The surface this nanobody covers is made of helices and loops, with acidic and amide side chains set among hydrophobic ones. It belongs to a PTS EIIB type-1 domain-containing protein from Mycoplasmatota, of which the sequence below may be a single domain. Structures and outcomes alike are computed here, not measured in an assay.

Target sequence: MKTSDKILMTFLTIITFGLIWIKWNKDKKHTKNTIYQLNKLPCDVEKLVENINLDNIVSIKKTSTRIIIQIKDSTLVNQQAIKDTKGVSGLFISSQSISIIFGEYTSAVYEELLKIKDK

Starting binder: EVQLVESGGGLVQAGGSLRLSCAASGSISRFNNQRWYRQAPGKQRELVASIFSNGVANYVDSVKGRFTISRDNAENTLYLQMNSLKPEDTAVYYCWDRPKGLLYTSYWGQGTQVTVSS

Modelled complex:
């Protein structure tokens, strides 16, 4: 194996590992920063608001998989209609809050809820 | 526009019954959520019962088992059947409506007086 061939193989190896490392770090960083959130609405969020009643909403917060809504009165909530909403995998209701599990749709639904509430 | 007109109020002795009606008029063709509220003298208006188009009905604890909210969709009329009335049920009763597709607007009736004597 000629010395020039060894230098070329070493150079290509360094470039290849460098490109793999950059791509792997980019993918890893990207995965950490955007995990499991779809930028797509699973349901009509205005209908979701109709089932909670807009004037019943005090505040809206989210976690990675849930939307937590502070409410004035849980008797104003159509809980069966929320359970039946596409994209909802769980619903927990207390006297002053509702917690809706949206999973990968959480960020998209949250942003739409904020737009509706802030109008 | 929706106009709501309550009727069926009056004076009744404790233990008696009344049925309130709320007739809706105007462009209210898409029932979604209707409610009964009441306001006693010197008190804030409070929810009594709520009904949704999917049949879900909710009640405040003080009226559960005594009051029944219902709707006649053909006549576009909301009802409140009030049984086993108590003096503390004395109030002006209001119907409330939020039609499907309206998020920011709701409609109130003028109210009907219910007086329960001991």
């Amino acid at each position: 194996m000629k010395t020039s061939d060894k230098i070329l193989m070493t150079f290509l190896t360094i470039i290849t590992f460098g490109l793999i490392w950059i791509k792997w770090n980019k993918d890893k960083k990207h995965t950490k920063n955007t995990i499991y959130q779809l930028n797509k609405l699973p349901c009509d969020v205005e209908k979701l608001v109709e089932n909670i009643n807009l004037d019943n909403i005090v505040s809206i917060k989210k976690t990675s998989t849930r939307i937590i809504i502070q409410i004035k009165d849980s008797t104003l909530v159509n809980q069966q209609a929320i359970k039946d909403t596409k994209g909802v995998s769980g619903l927990f209701i207390s006297s002053q809050s509702i917690s809706i599990i949206f999973g990968e749709y959480t960020s998209a639904v949250y942003e739409e809820l904020l737009k509706i509430k802030d109008k | 526009e929706v106009q709501l007109v309550e009727s069926g109020g009056g004076l009744v002795q404790a233990g008696g019954s009344l049925r309130l009606s709320c007739a809706a008029s105007g462009s209210i063709s898409r029932f979604n959520n209707q409610r009964w509220y009441r306001q006693a003298p010197g008190k804030q208006r409070e929810l009594v019962a709520s009904i949704f188009s999917n049949g879900v009905a909710n009640y405040v604890d003080s009226v559960k088992g005594r009051f029944t909210i219902s709707r006649d969709n053909a006549e576009n009329t909301l009802y409140l059947q009030m049984n086993s009335l108590k003096p503390e049920d004395t109030a002006v009763y209001y119907c409330w409506d939020r039609p499907k597709g309206l998020l920011y607007t709701s409609y109130w009736g003028q109210g009907t007086q219910v007086t329960v004597s001991s």

Numbering runs sequentially along each chain and follows no antibody scheme. At the start, the binder's CDR3 lies against the target's Glu46, Val49, Glu50, Leu54 and Asp55 and reaches Ile116 and Lys119. CDR1 meets the target's Asn53, while CDR2 covers its loop from Thr75 to Asn78. Each variant is built on, and compared with, the baseline: the best design up to that point.

## Variant 1: R35K

The interface after R35K is predicted to be far less stable. The binder's Arg35, in CDR1, hydrogen-bonds to the target's Asn53 and rests against its Leu76. With lysine, no reliable binding pose emerges. The charge is retained, so the loss may lie in arginine's reach and its flat guanidinium group, which can donate hydrogen bonds and pack at once.

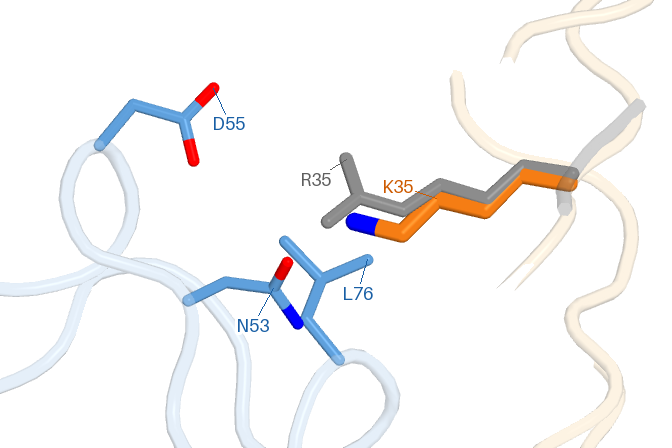
R35K laid onto the baseline pose near target Asn53, Asp55 and Leu76, with the old side chain gray, the new one orange and target residues blue. In every panel, a dashed line is a polar contact in that particular model; some don't hold up in repeat predictions, and the text doesn't count them.

## Variant 2: V56K

Given V56K, the binder will likely bind the target much more weakly. Val56 in CDR2 packs against the target's Asn78, whereas the lysine variant cannot be placed with confidence. A long, charged side chain is probably a poor replacement for a compact, branched one here.

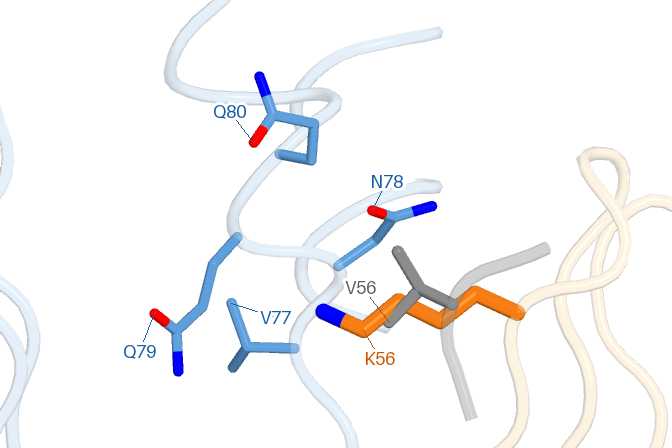
V56K beside target residues Val77 through Gln80.

## Variant 3: N33S

Bearing N33S, the binder is modelled as binding less strongly. Asn33 in CDR1 hydrogen-bonds to the target's Asn53, and with serine the pose becomes uncertain. Serine can also form hydrogen bonds, but its shorter side chain may not span the gap.

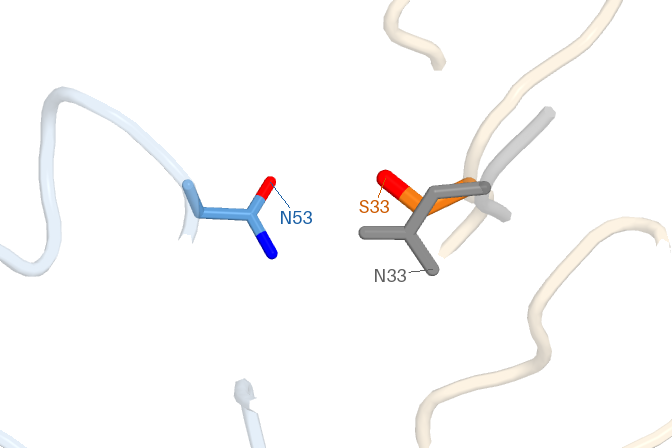
N33S beside target Asn53.

## Variant 4: Y104F

The Y104F variant's predicted affinity sinks far below the baseline. Tyr104 in CDR3 packs against the target's Leu54 and Lys119 and hydrogen-bonds to the backbone of its Ile116. Phenylalanine lacks only the hydroxyl, yet gives no dependable pose, which suggests that the ring needs this polar anchor.

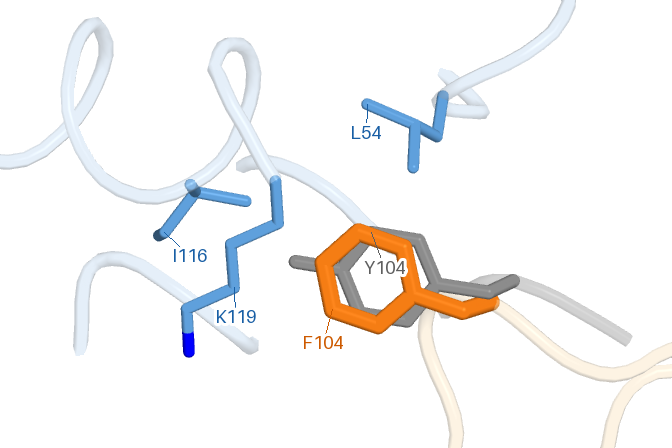
Y104F among target Leu54, Ile116 and Lys119.

## Variant 5: N32H+Y104L

For N32H+Y104L, the computed effect on binding is strongly unfavorable. Asn32 in CDR1 only grazes the target's Glu50, while leucine at binder position 104 gives up both tyrosine's ring and its hydroxyl. No convincing complex results. The Y104F outcome makes position 104 the likelier cause, though histidine's share cannot be separated.

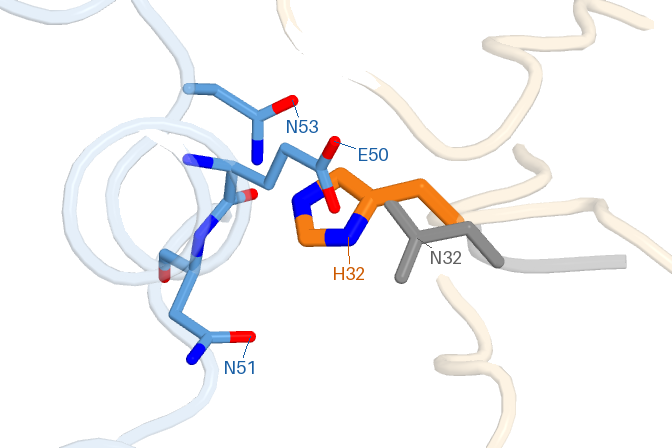
N32H laid onto the baseline pose near target Glu50, Asn51 and Asn53.

## Variant 6: R35I

R35I is expected to lower affinity sharply. Isoleucine could in principle pack against the target's Leu76, as the binder's Arg35 does, but its side chain cannot hydrogen-bond to the target's Asn53. The pose is again unresolved. Together with R35K, this suggests that neither charge nor hydrophobic bulk alone replaces arginine.

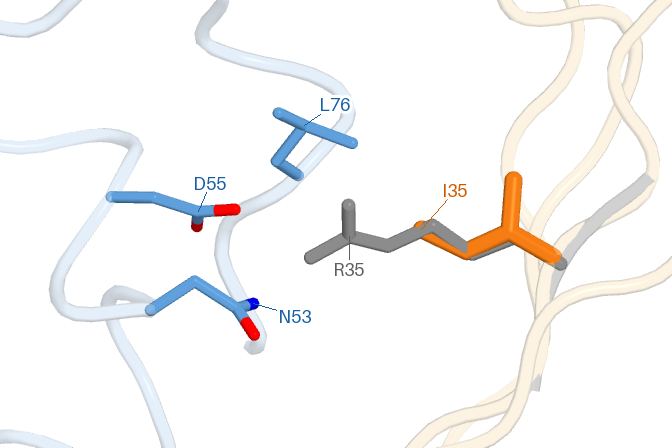
R35I laid onto the baseline pose near target Asn53, Asp55 and Leu76.

## Variant 7: N58Q

After N58Q, the modelled interface is much less stable. Asn58 in CDR2 lies against the target's Thr75 and hydrogen-bonds to its backbone. Glutamine offers the same amide one carbon farther out, but the binder finds no trustworthy position. A backbone partner has little freedom to adjust, so length probably matters.

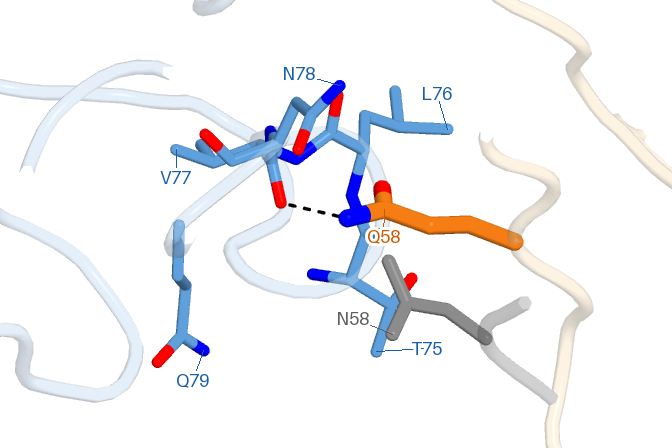
N58Q along target residues Thr75 through Gln79.

## Variant 8: N54L

With N54L, the binder will likely bind far worse. Its Asn54, in CDR2, hydrogen-bonds to the target's Asn78. Leucine is of similar size and shape but has no polar group to make that bond, a plausible reason why no well-defined complex appears.

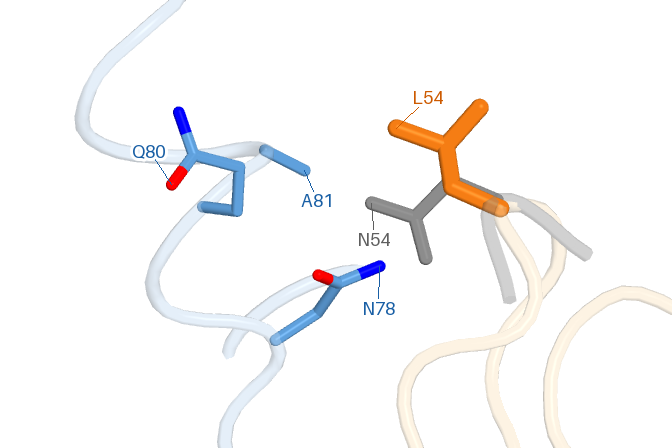
N54L laid onto the baseline pose near target Asn78, Gln80 and Ala81.

## Variant 9: L103R

Carrying L103R, the binder is predicted to bind much less strongly. Leu103 in CDR3 sits against the target's Glu46, Val49 and Glu50. The glutamates might seem to invite arginine, yet the variant has no credible pose. The site probably offers a nonpolar surface, made of the valine and the glutamates' carbon stems.

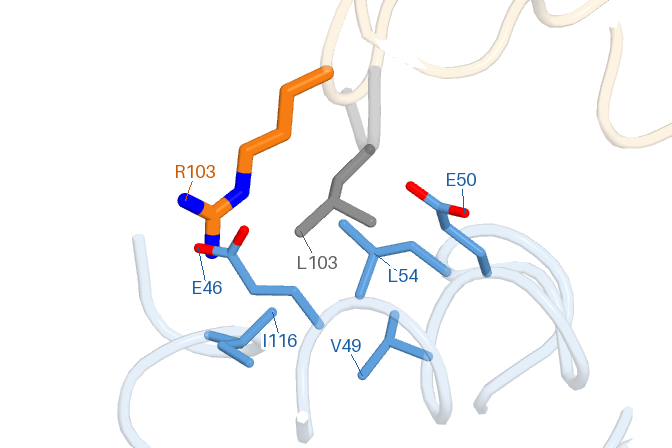
L103R laid onto the baseline pose near target Glu46, Val49, Glu50, Leu54 and Ile116.

## Variant 10: N54D+K100R

The N54D+K100R variant's computed affinity rises above the baseline. The binder's Asp54 keeps the hydrogen bond to the target's Asn78, and Arg100 in CDR3 only brushes the target's Glu50, as lysine did.

The gains appear elsewhere. The binder's Arg35 forms a salt bridge with the target's Asp55, its Phe52 packs against the target's Asn51, and its Arg98 hydrogen-bonds to the target's Asn53. The binder may be seated slightly better, but neither substitution can be credited alone. Both are carried into the new baseline.

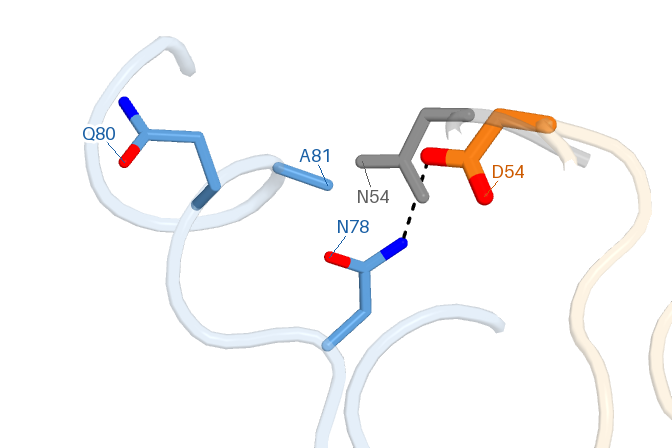
N54D near target Asn78, Gln80 and Ala81.

## Variant 11: D54Q+Y104L

For D54Q+Y104L, the prediction is strongly unfavorable. The binder adopts a different pose, in which its Gln54 still hydrogen-bonds to the target's Asn78 and also packs against Gln80 and Ala81.

The binder's Tyr104 lay against the target's Leu54, Ile116 and Lys119. Leu104 instead meets the target's Asn53, Asp55, Asn56 and Leu76, and hydrogen-bonds through its own backbone to that Asp55. These new contacts do not appear to compensate. Losing the tyrosine anchor would fit the earlier results, but glutamine may contribute too.

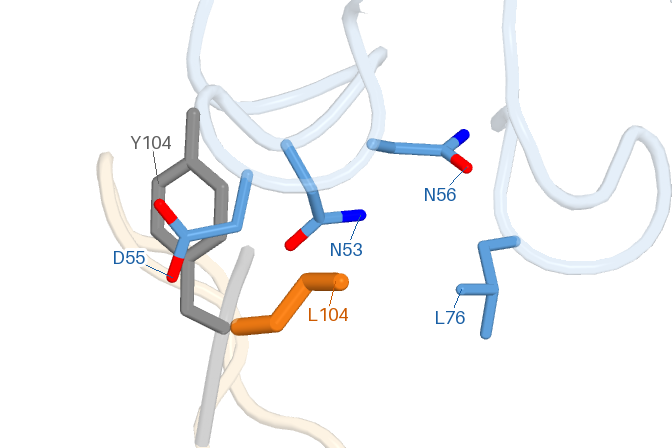
Y104L near target Asn53, Asp55, Asn56 and Leu76, with the old binder laid onto the new pose.

## Variant 12: N32G

N32G is expected to raise affinity. In the current baseline, the binder's Asn32 packs against the target's Glu50, whereas glycine makes no persistent contact. The contacts do not explain the gain, though glycine may relieve crowding or let CDR1 bend more comfortably. Gly32 joins the baseline.

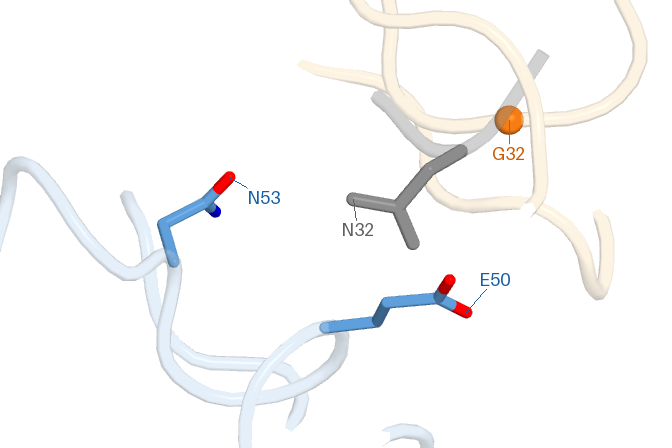
N32G near target Glu50 and Asn53.

## Variant 13: R98Q

The interface after R98Q is predicted to be more stable. Arg98 in CDR3 has a hydrogen bond to the target's Asn53 and a salt bridge to its Asp55, while glutamine merely skims that Asn53. The binder's Arg100 also comes close to the target's like-charged Lys47.

Neither change accounts for an improvement. One possibility is that the binder's Arg35 already serves the target's Asn53 and Asp55, making a second arginine there more costly than useful. Gln98 is carried forward.

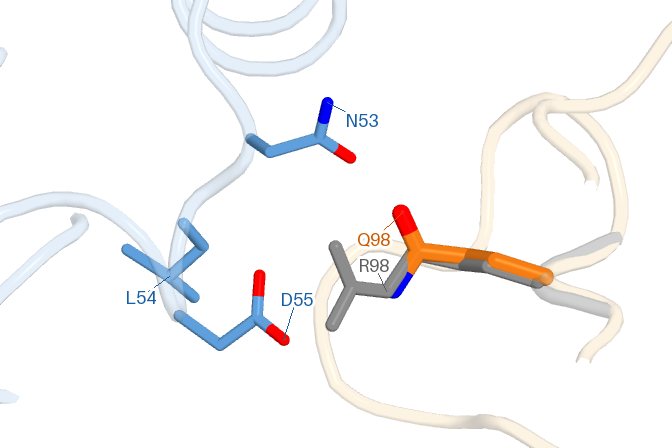
R98Q near target Asn53, Leu54 and Asp55.

## Variant 14: N33Q+G101A

Given N33Q+G101A, the binder will likely bind much more weakly. Its Asn33 now hydrogen-bonds to both the target's Asn53 and the backbone of Glu50, and glutamine keeps only the first bond. Gly101 in CDR3 bonds through its own backbone to the target's Glu50, but alanine has no lasting contact.

The binder's Leu47 and Ser50 also lose their hold on the target's Thr75. Added bulk may displace the binder, although the two substitutions cannot be told apart.

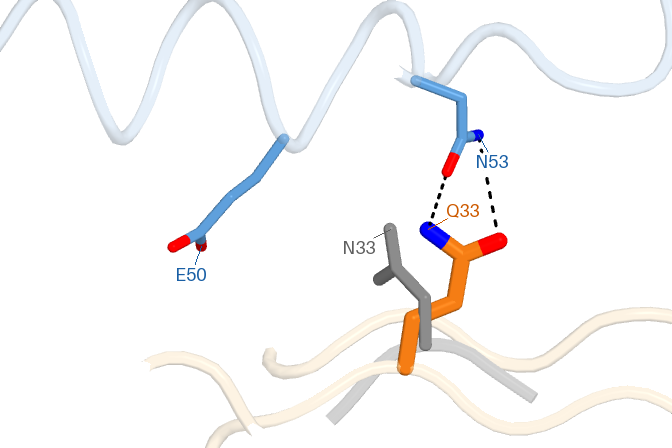
N33Q near target Glu50 and Asn53.

## Variant 15: Y59F

Bearing Y59F, the binder is modelled as binding with about the same strength. Tyrosine and phenylalanine at this CDR2 position both make only glancing contact with the target's Thr75. Unlike the hydroxyl of the binder's Tyr104, this one has no evident role at the interface. The baseline keeps Tyr59.

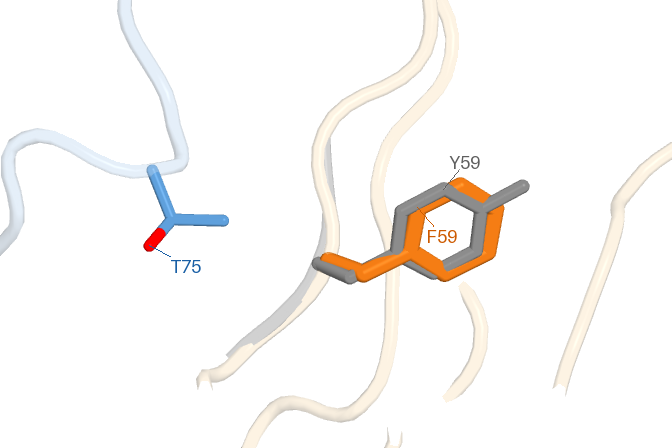
Y59F beside target Thr75.

## Variant 16: N33P+W96Y

The N33P+W96Y variant's predicted affinity falls far below the baseline. Proline at binder position 33 packs against the target's Glu50 but makes neither of asparagine's hydrogen bonds. Trp96 in CDR3 lightly touches the target's Asn53 and Asp55, and tyrosine only the latter. The binder's Tyr104 also stops packing against the target's Ile116. The lost hydrogen bonds are a plausible cause, but W96Y may share responsibility.

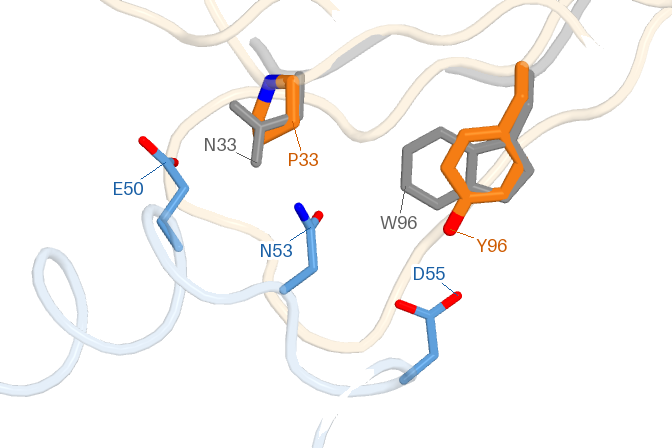
N33P+W96Y near target Glu50, Asn53 and Asp55.

## Variant 17: D54V

For D54V, the computed effect is strongly unfavorable. The binder's Asp54 hydrogen-bonds to the target's Asn78, which valine's side chain cannot do, and the pose becomes indeterminate. As with leucine earlier, a nonpolar residue seems ill suited to this position.

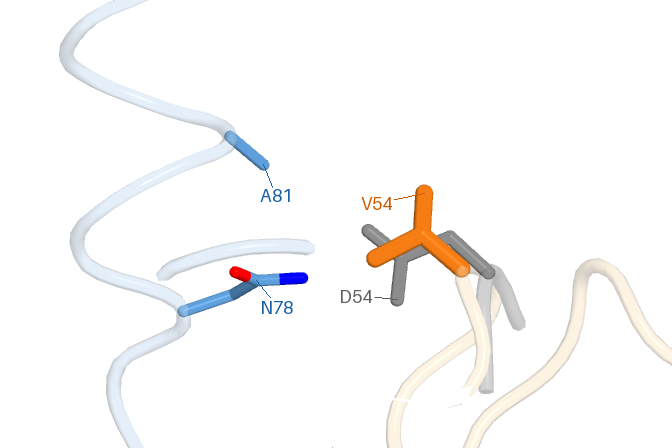
D54V laid onto the baseline pose near target Asn78 and Ala81.

## The resulting design

The best design overall carries N32G+N54D+R98Q+K100R. It is predicted to bind far better than the starting nanobody, with a confidently modelled interface.

Final binder: EVQLVESGGGLVQAGGSLRLSCAASGSISRFGNQRWYRQAPGKQRELVASIFSDGVANYVDSVKGRFTISRDNAENTLYLQMNSLKPEDTAVYYCWDQPRGLLYTSYWGQGTQVTVSS

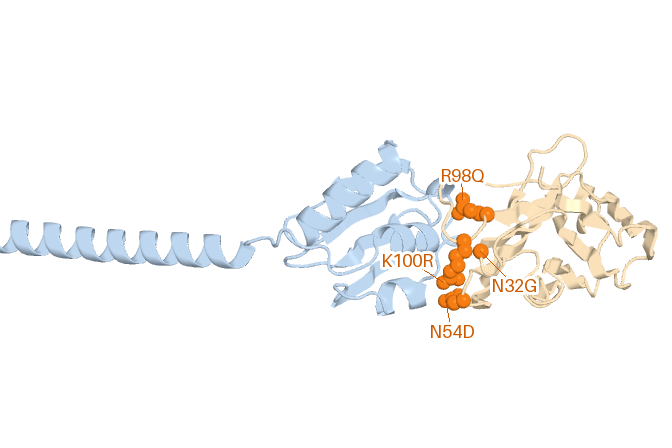
The whole final complex, with the target pale blue, the binder pale orange and the side chains that differ from the start as orange spheres.

## What this target wants from a binder

Around the target's Asn53, the predictions favor precisely sized polar partners. The binder's Asn33 links that residue to the target's Glu50 backbone, and Arg35 engages the target's Asn53, Asp55 and Leu76 together. Nearby, smaller side chains do better: glycine over asparagine at binder position 32, and glutamine over arginine at 98.

Along the target's Thr75 to Asn78 loop, they favor short hydrogen-bonding side chains at binder positions 54 and 58, with compact valine at 56. The binder's Leu47, Ser50 and Phe52 also hold this loop, though none is varied here. Asp54 and Arg100 are supported only as a pair.

In CDR3, they favor leucine at 103 against the target's Val49 and flanking glutamates, and tyrosine at 104, whose hydroxyl can reach the target's Ile116 backbone. Gly101 is worth keeping for its backbone bond to the target's Glu50, although it is never changed alone.

The predictions argue against long, positively charged side chains at binder positions 56 and 103, and against nonpolar ones at 35 and 54. They also warn against trusting chemical resemblance at a hydrogen-bonding position: R35K, N58Q and Y104F all look conservative, yet each brings a large loss in predicted binding.